Q: What surface does the binder cover on its target, the nascent polypeptide-associated complex protein of a Desulfurococcaceae archaeon?

The target is: MLPVNLRELKRMLKRYGVEVEELQGVKGVTISAEDFDIVIRDPQVAILNLGQQKVVQIVCSSLERVRKEPREAPKPTVAEEDVEFVVEQTGASREEAIRAIAEVGGDVARAIMILQERRPSG

The starting minibinder is: MKKRRFSIDTIVIVGGKIFEFRYSVEVDADADPETIDRAIEMMRLASLLQAILIARLEEKESR

Predicted complex (target, then binder):
Amino acid sequence: MLPVNLRELKRMLKRYGVEVEELQGVKGVTISAEDFDIVIRDPQVAILNLGQQKVVQIVCSSLERVRKEPREAPKPTVAEEDVEFVVEQTGASREEAIRAIAEVGGDVARAIMILQERRPSG
Amino acid sequence: MKKRRFSIDTIVIVGGKIFEFRYSVEVDADADPETIDRAIEMMRLASLLQAILIARLEEKESR
């Protein structure tokens, strides 16, 4: 007889030696691997005990996969030469150049284009 | 008339391996709440059975 709900399934599984424990109050799950993390904020977590094995099942409506780079290099810093180049090309202040470069993730060409659009030359 | 789609992501961790599955079900947009609840419940049922199947297969083929 097939189960019609989770409670009946859990009872049937117990008769076959499988215990299902649903964890309560779980705020989140992070699965840490060498090259990535999986982050889940509103998980439903069940532990299945099969005797010699334990299985973790996580059910969620959304998850985030975050790749780890082998070198956790900091975000591109704003290099002094880039700042000077942007200032030279746009006439903007150093502070404006730094902000523009940071806004575009270190893309100096885009920083120049953005500053030229924002700053009337006259 | 219109359809509603419910999706869940499931992750099964067994034997140091990670398996990821996405389940979806569509119901009529005007389906009553009991029908929607039953559809979601069946999706969860299927996910649990799949997790057990994976564990059984992993135990035999990995060892």

A: It covers an exposed strand edge and a neighbouring hydrophobic patch. The binder's first strand pairs with target Val56, Ile58 and Cys60, while its helix lies against target Leu6, Leu9, Leu13 and Gln57. All structures and binding outcomes here are computed, not measured. Each design is compared with the parent sequence, the best binder so far.

Q: How do p.Leu49Ile and p.Glu59Val change binding?

A: They leave predicted binding about as is, so the parent sequence stays. On the binder's helix, isoleucine preserves leucine's contact with target Leu9, and position 59 only grazes target Gln53 either way.

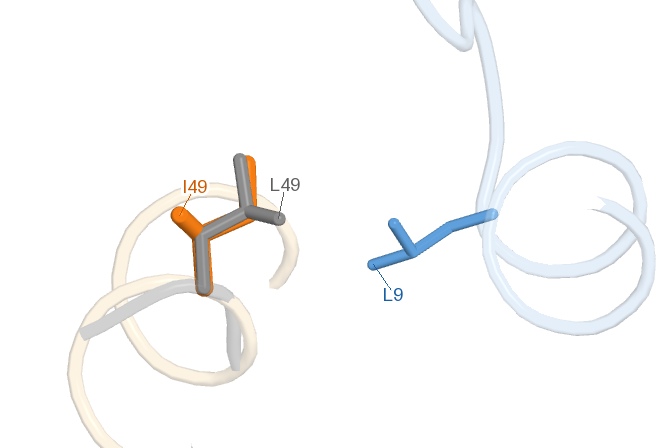
Replacement p.Leu49Ile, with the old side chain gray, the new orange and target Leu9 blue. Dashes in these pictures mark polar contacts in a single prediction; some don't hold up in repeat predictions, and the text doesn't count them.

Q: Which direction does binding move with p.Thr10Phe and p.Ala51Tyr?

A: Sharply downward, by prediction. Binder Thr10 originally meets target Val59, and binder Ala51 skims target Leu48 and Gln57. Aromatic rings may crowd this region, but the design cannot be reliably placed.

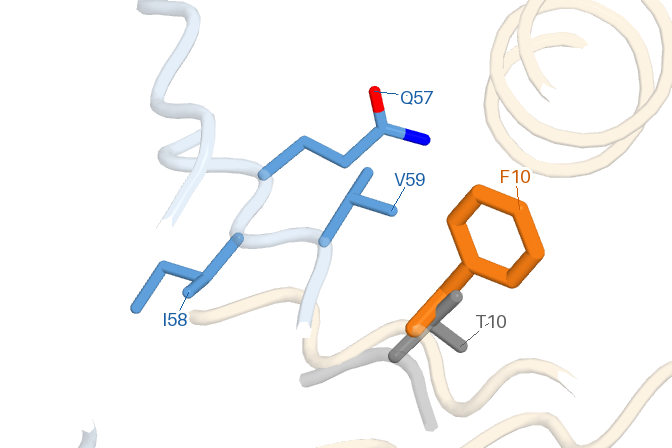
Replacement p.Thr10Phe with target Gln57, Ile58 and Val59.

Q: Do p.Ile13Met and p.Val14Ile give the target a stronger partner?

A: No, a weaker one is predicted. On the binder's pairing strand, position 13 keeps its backbone bond to target Val56 but loses packing there, while position 14 still meets target Val55. Flexible methionine may fit less snugly.

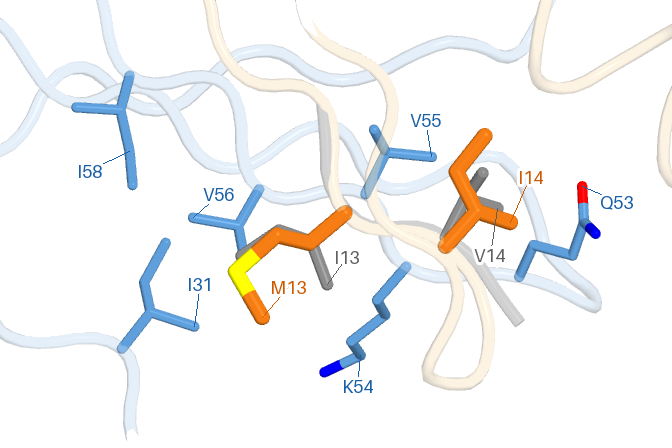
Replacements p.Ile13Met and p.Val14Ile with target Ile31, Val55 and Val56.

Q: Do p.Asp9Ile and p.Ile52Val strengthen binding?

A: Yes, predicted binding strengthens, and both enter the parent sequence. Binder position 9 keeps its backbone bond to target Cys60 and now nestles against Cys60, Ser62 and Leu63, which plausibly prefer hydrocarbon to a charge. Binder Val52 keeps target Leu13 and trades target Leu48 for Val18. Either replacement could be responsible.

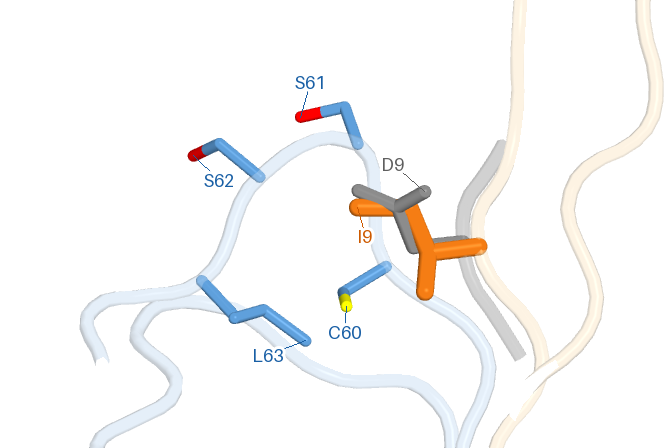
Replacement p.Asp9Ile with target Cys60, Ser62 and Leu63.

Q: What do p.Ser7Asp and p.Leu48Phe do to binding?

A: They erode predicted binding. Binder position 7 remains peripheral. The helix's new phenylalanine keeps target Leu9 but exchanges target Leu13 and Leu48 for Leu6, Ala46 and Gln57, suggesting the ring cannot sit where leucine does.

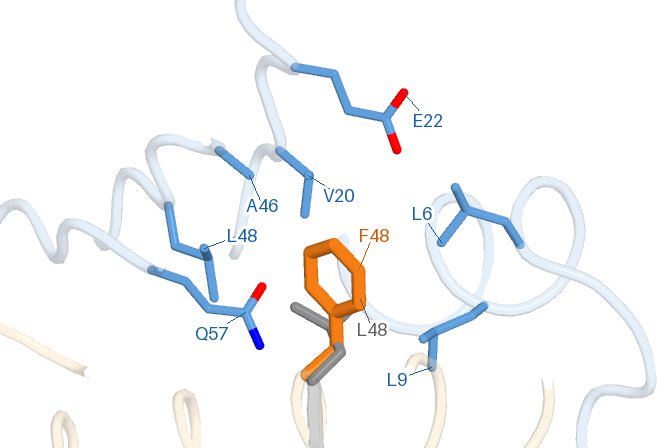
Replacement p.Leu48Phe with target Leu6, Leu9, Ala46 and Gln57.

Q: Where does binding go with p.Glu20Tyr and p.Leu49Met?

A: Downward, in the prediction. On the binder's second strand, position 20 swaps a salt bridge with target Arg65 for contact with Ile38 and Leu63, perhaps a poor exchange. Binder Met49 retains target Leu9, but binder Glu41 and Arg44 lose their hold on target Leu6.

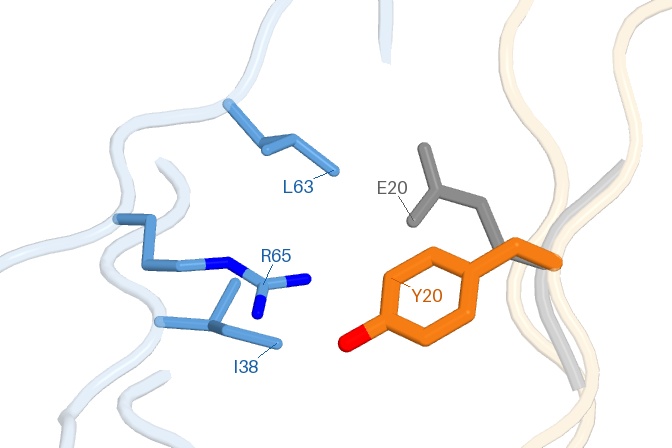
Replacement p.Glu20Tyr with target Ile38, Leu63 and Arg65.

Q: Does p.Glu59Asp make a stronger partner?

A: No, an equivalent one is expected. Near the binder helix's end, glutamate brushes target Gln52 and Gln53, and the shorter aspartate only Gln53, so little seems at stake.

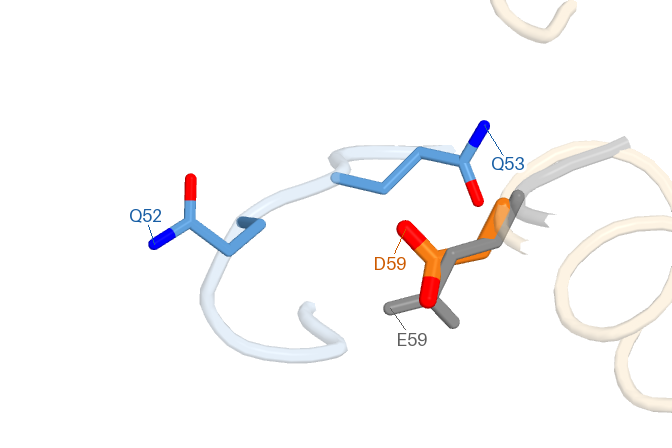
Replacement p.Glu59Asp with target Gln52 and Gln53.

Q: Do p.Ile9Lys, p.Ile18Met, p.Leu49Ile and p.Ala55Ile strengthen binding?

A: No, predicted binding gets far weaker, with no dependable arrangement of the complex. In the parent sequence, these positions lie by target Leu63, Ile31, Leu9 and Leu50, respectively. Charge at 9 or bulk at 55 could be responsible, but neither is isolated.

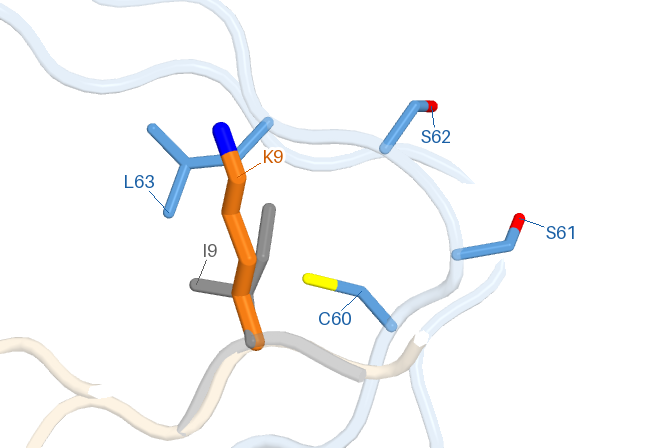
Replacement p.Ile9Lys with target Cys60, Ser62 and Leu63.

Q: How do p.Arg56Lys and p.Glu58Gln affect binding?

A: Modelled binding hardly changes, and neither is kept. On the binder's helix, lysine's long side chain leans on target Leu50 as arginine's does, and position 58 stays marginal beside target Gln53.

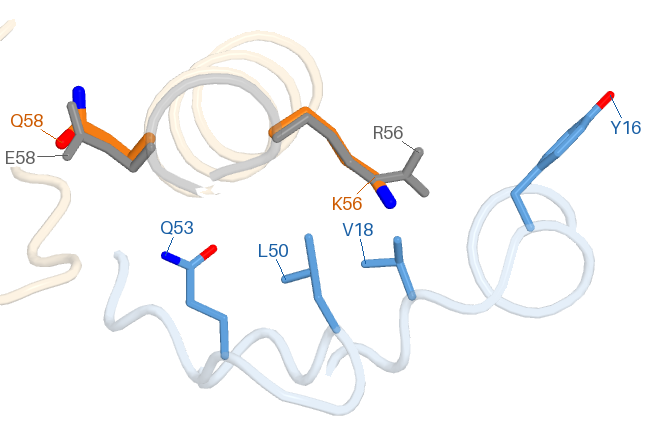
Replacements p.Arg56Lys and p.Glu58Gln with target Leu50 and Gln53.

Q: Which way does binding move with p.Ile9Phe and p.Val52Leu?

A: Downward, as computed. Binder Phe9 adds target Ser61 to its contacts, but binder Leu52 trades target Val18 for Leu48, and binder Ala55 and Arg56 lose target Leu50. Extra bulk at 52 may hold the helix away.

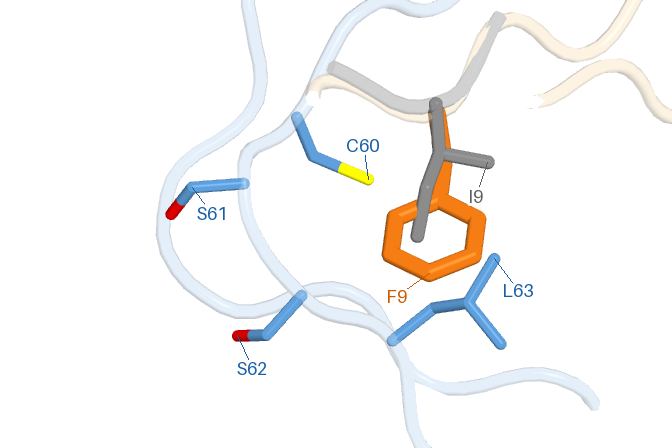
Replacement p.Ile9Phe with target Cys60, Ser61, Ser62 and Leu63.

Q: Does the target gain a stronger partner from p.Glu20Val and p.Ala51Met?

A: No, a weaker one is predicted. The binder loses Glu20's salt bridge to target Arg65 and Ala51's contact with target Gln57, and neither newcomer finds a lasting partner. The binder slips, its Ile9 pairing with target Ile58 instead of Cys60.

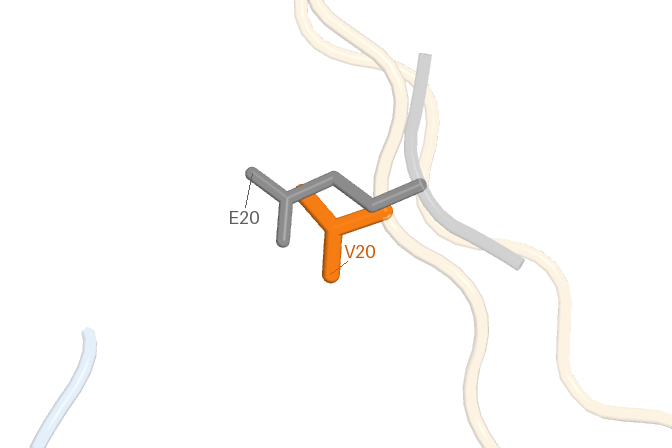
Replacement p.Glu20Val, with the old binder overlaid on the new pose and no target residue near enough to draw.

Q: Does p.Ala51Asn strengthen binding?

A: No, predicted binding gets much weaker. Alanine rests against target Gln57, whereas asparagine only skims it and target Leu48. The binder's helix also loses contacts with target Asn5 and Leu6, suggesting too little room at 51.

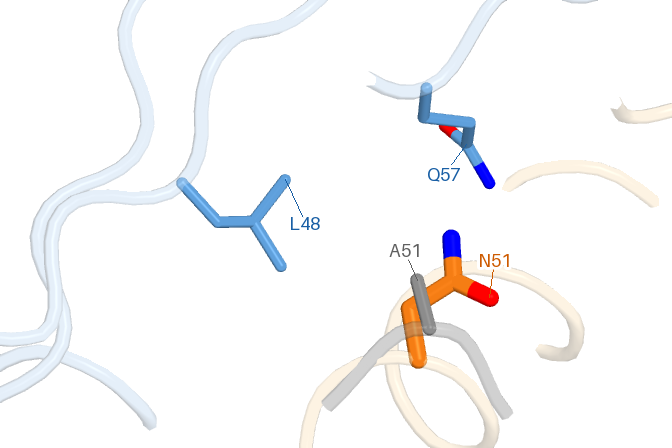
Replacement p.Ala51Asn with target Leu48 and Gln57.

Q: How does p.Ala55Gly change binding?

A: It boosts predicted binding and joins the parent sequence. Alanine's contact with target Leu50 fades, but binder Arg56 gains a hydrogen bond to that residue's backbone. Although glycine usually destabilizes helices, removing the methyl may permit a closer approach.

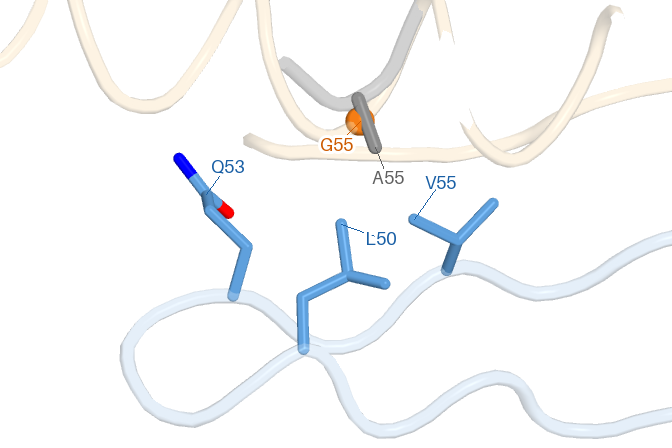
Replacement p.Ala55Gly with target Leu50, Gln53 and Val55.

Q: Where do p.Ile9Val and p.Arg44Trp take binding?

A: Downward, by prediction. The binder's shorter Val9 no longer reaches target Ser62 and Leu63. Its helix residue Trp44 keeps target Leu6 and adds Val59, but forfeits a hydrogen bond to target Gln44. Either loss could matter.

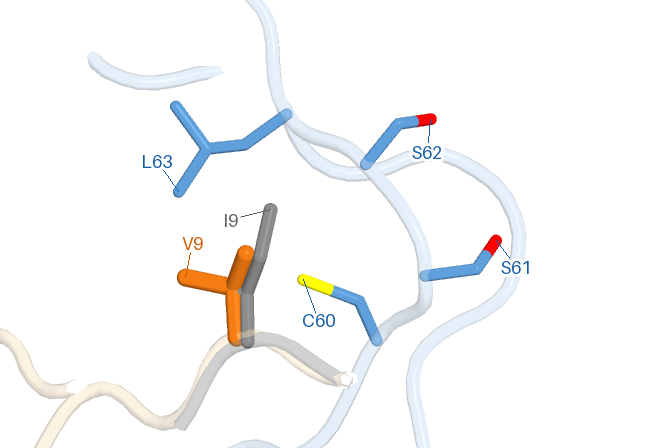
Replacement p.Ile9Val with target Cys60, Ser62 and Leu63.

Q: Does p.Glu58Val make a stronger partner?

A: No, a comparable one is predicted, so glutamate stays. Both side chains merely graze target Gln53, suggesting this helix position contributes little.

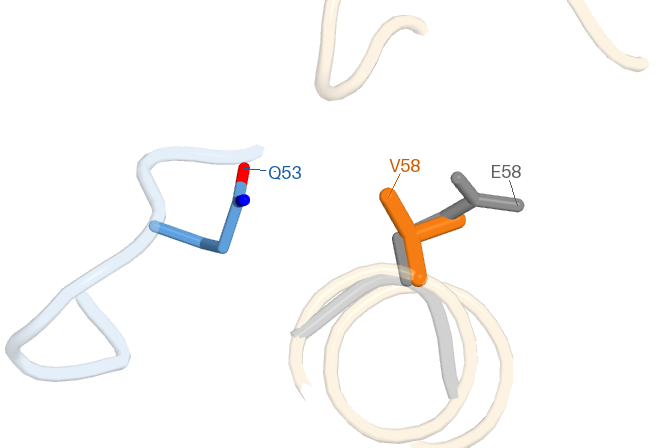
Replacement p.Glu58Val with target Gln53.

Q: Do p.Thr10Ser, p.Ile11Val, p.Arg44Lys and p.Ala51Ser strengthen binding?

A: Yes, predicted binding strengthens, and all four are kept. Binder positions 10 and 51, previously just touching target Gln57, now hydrogen-bond to it from strand and helix; small hydroxyl-bearing residues plausibly suit its amide. Binder Val11 keeps its backbone bond to target Ile58 but sheds packing against Ile58 and Leu63. Binder Lys44 preserves arginine's contacts. No single replacement can take the credit.

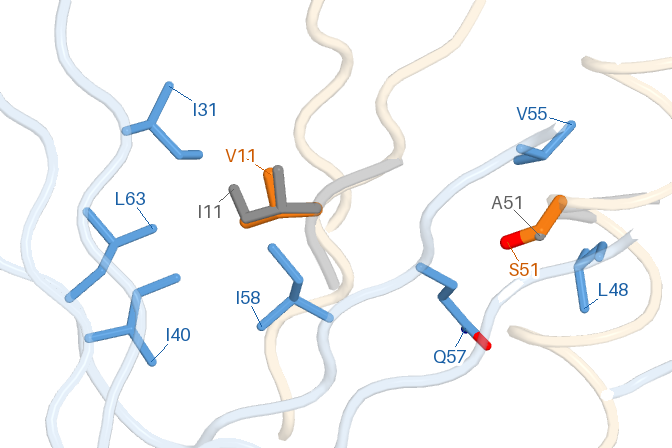
Replacements p.Ile11Val and p.Ala51Ser with target Gln57, Ile58 and Leu63.

Q: Which design is best overall?

A: This last one, with a confidently modelled interface and far better predicted binding than the start: MKKRRFSIISVVIVGGKIFEFRYSVEVDADADPETIDRAIEMMKLASLLQSVLIGRLEEKESR

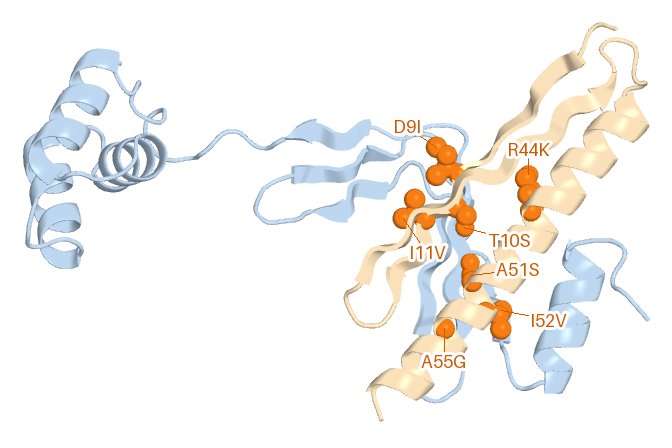
The final complex, with the target pale blue, the binder pale orange and side chains differing from the start as orange spheres.

Q: What does this target want from a binder?

A: The predictions favor a strand whose positions 9, 11 and 13 pair with target Cys60, Ile58 and Val56, with isoleucine at 9 and 13. On the helix, they favor aliphatic residues at 45, 48, 49 and 52 to cover target Leu6, Leu9 and Leu13. Binder position 44 suits a long hydrogen-bond donor for target Gln44, positions 10 and 51 suit serines around target Gln57, and 55 suits glycine beside target Leu50.

They disfavor asparagine at binder position 51. Less certainly, since these come in combinations, they disfavor bulkier residues there, aromatic rings at 9, 10, 44 or 48, charge at 9, and losing Glu20. The replacements tried at binder positions 58 and 59 make little predicted difference.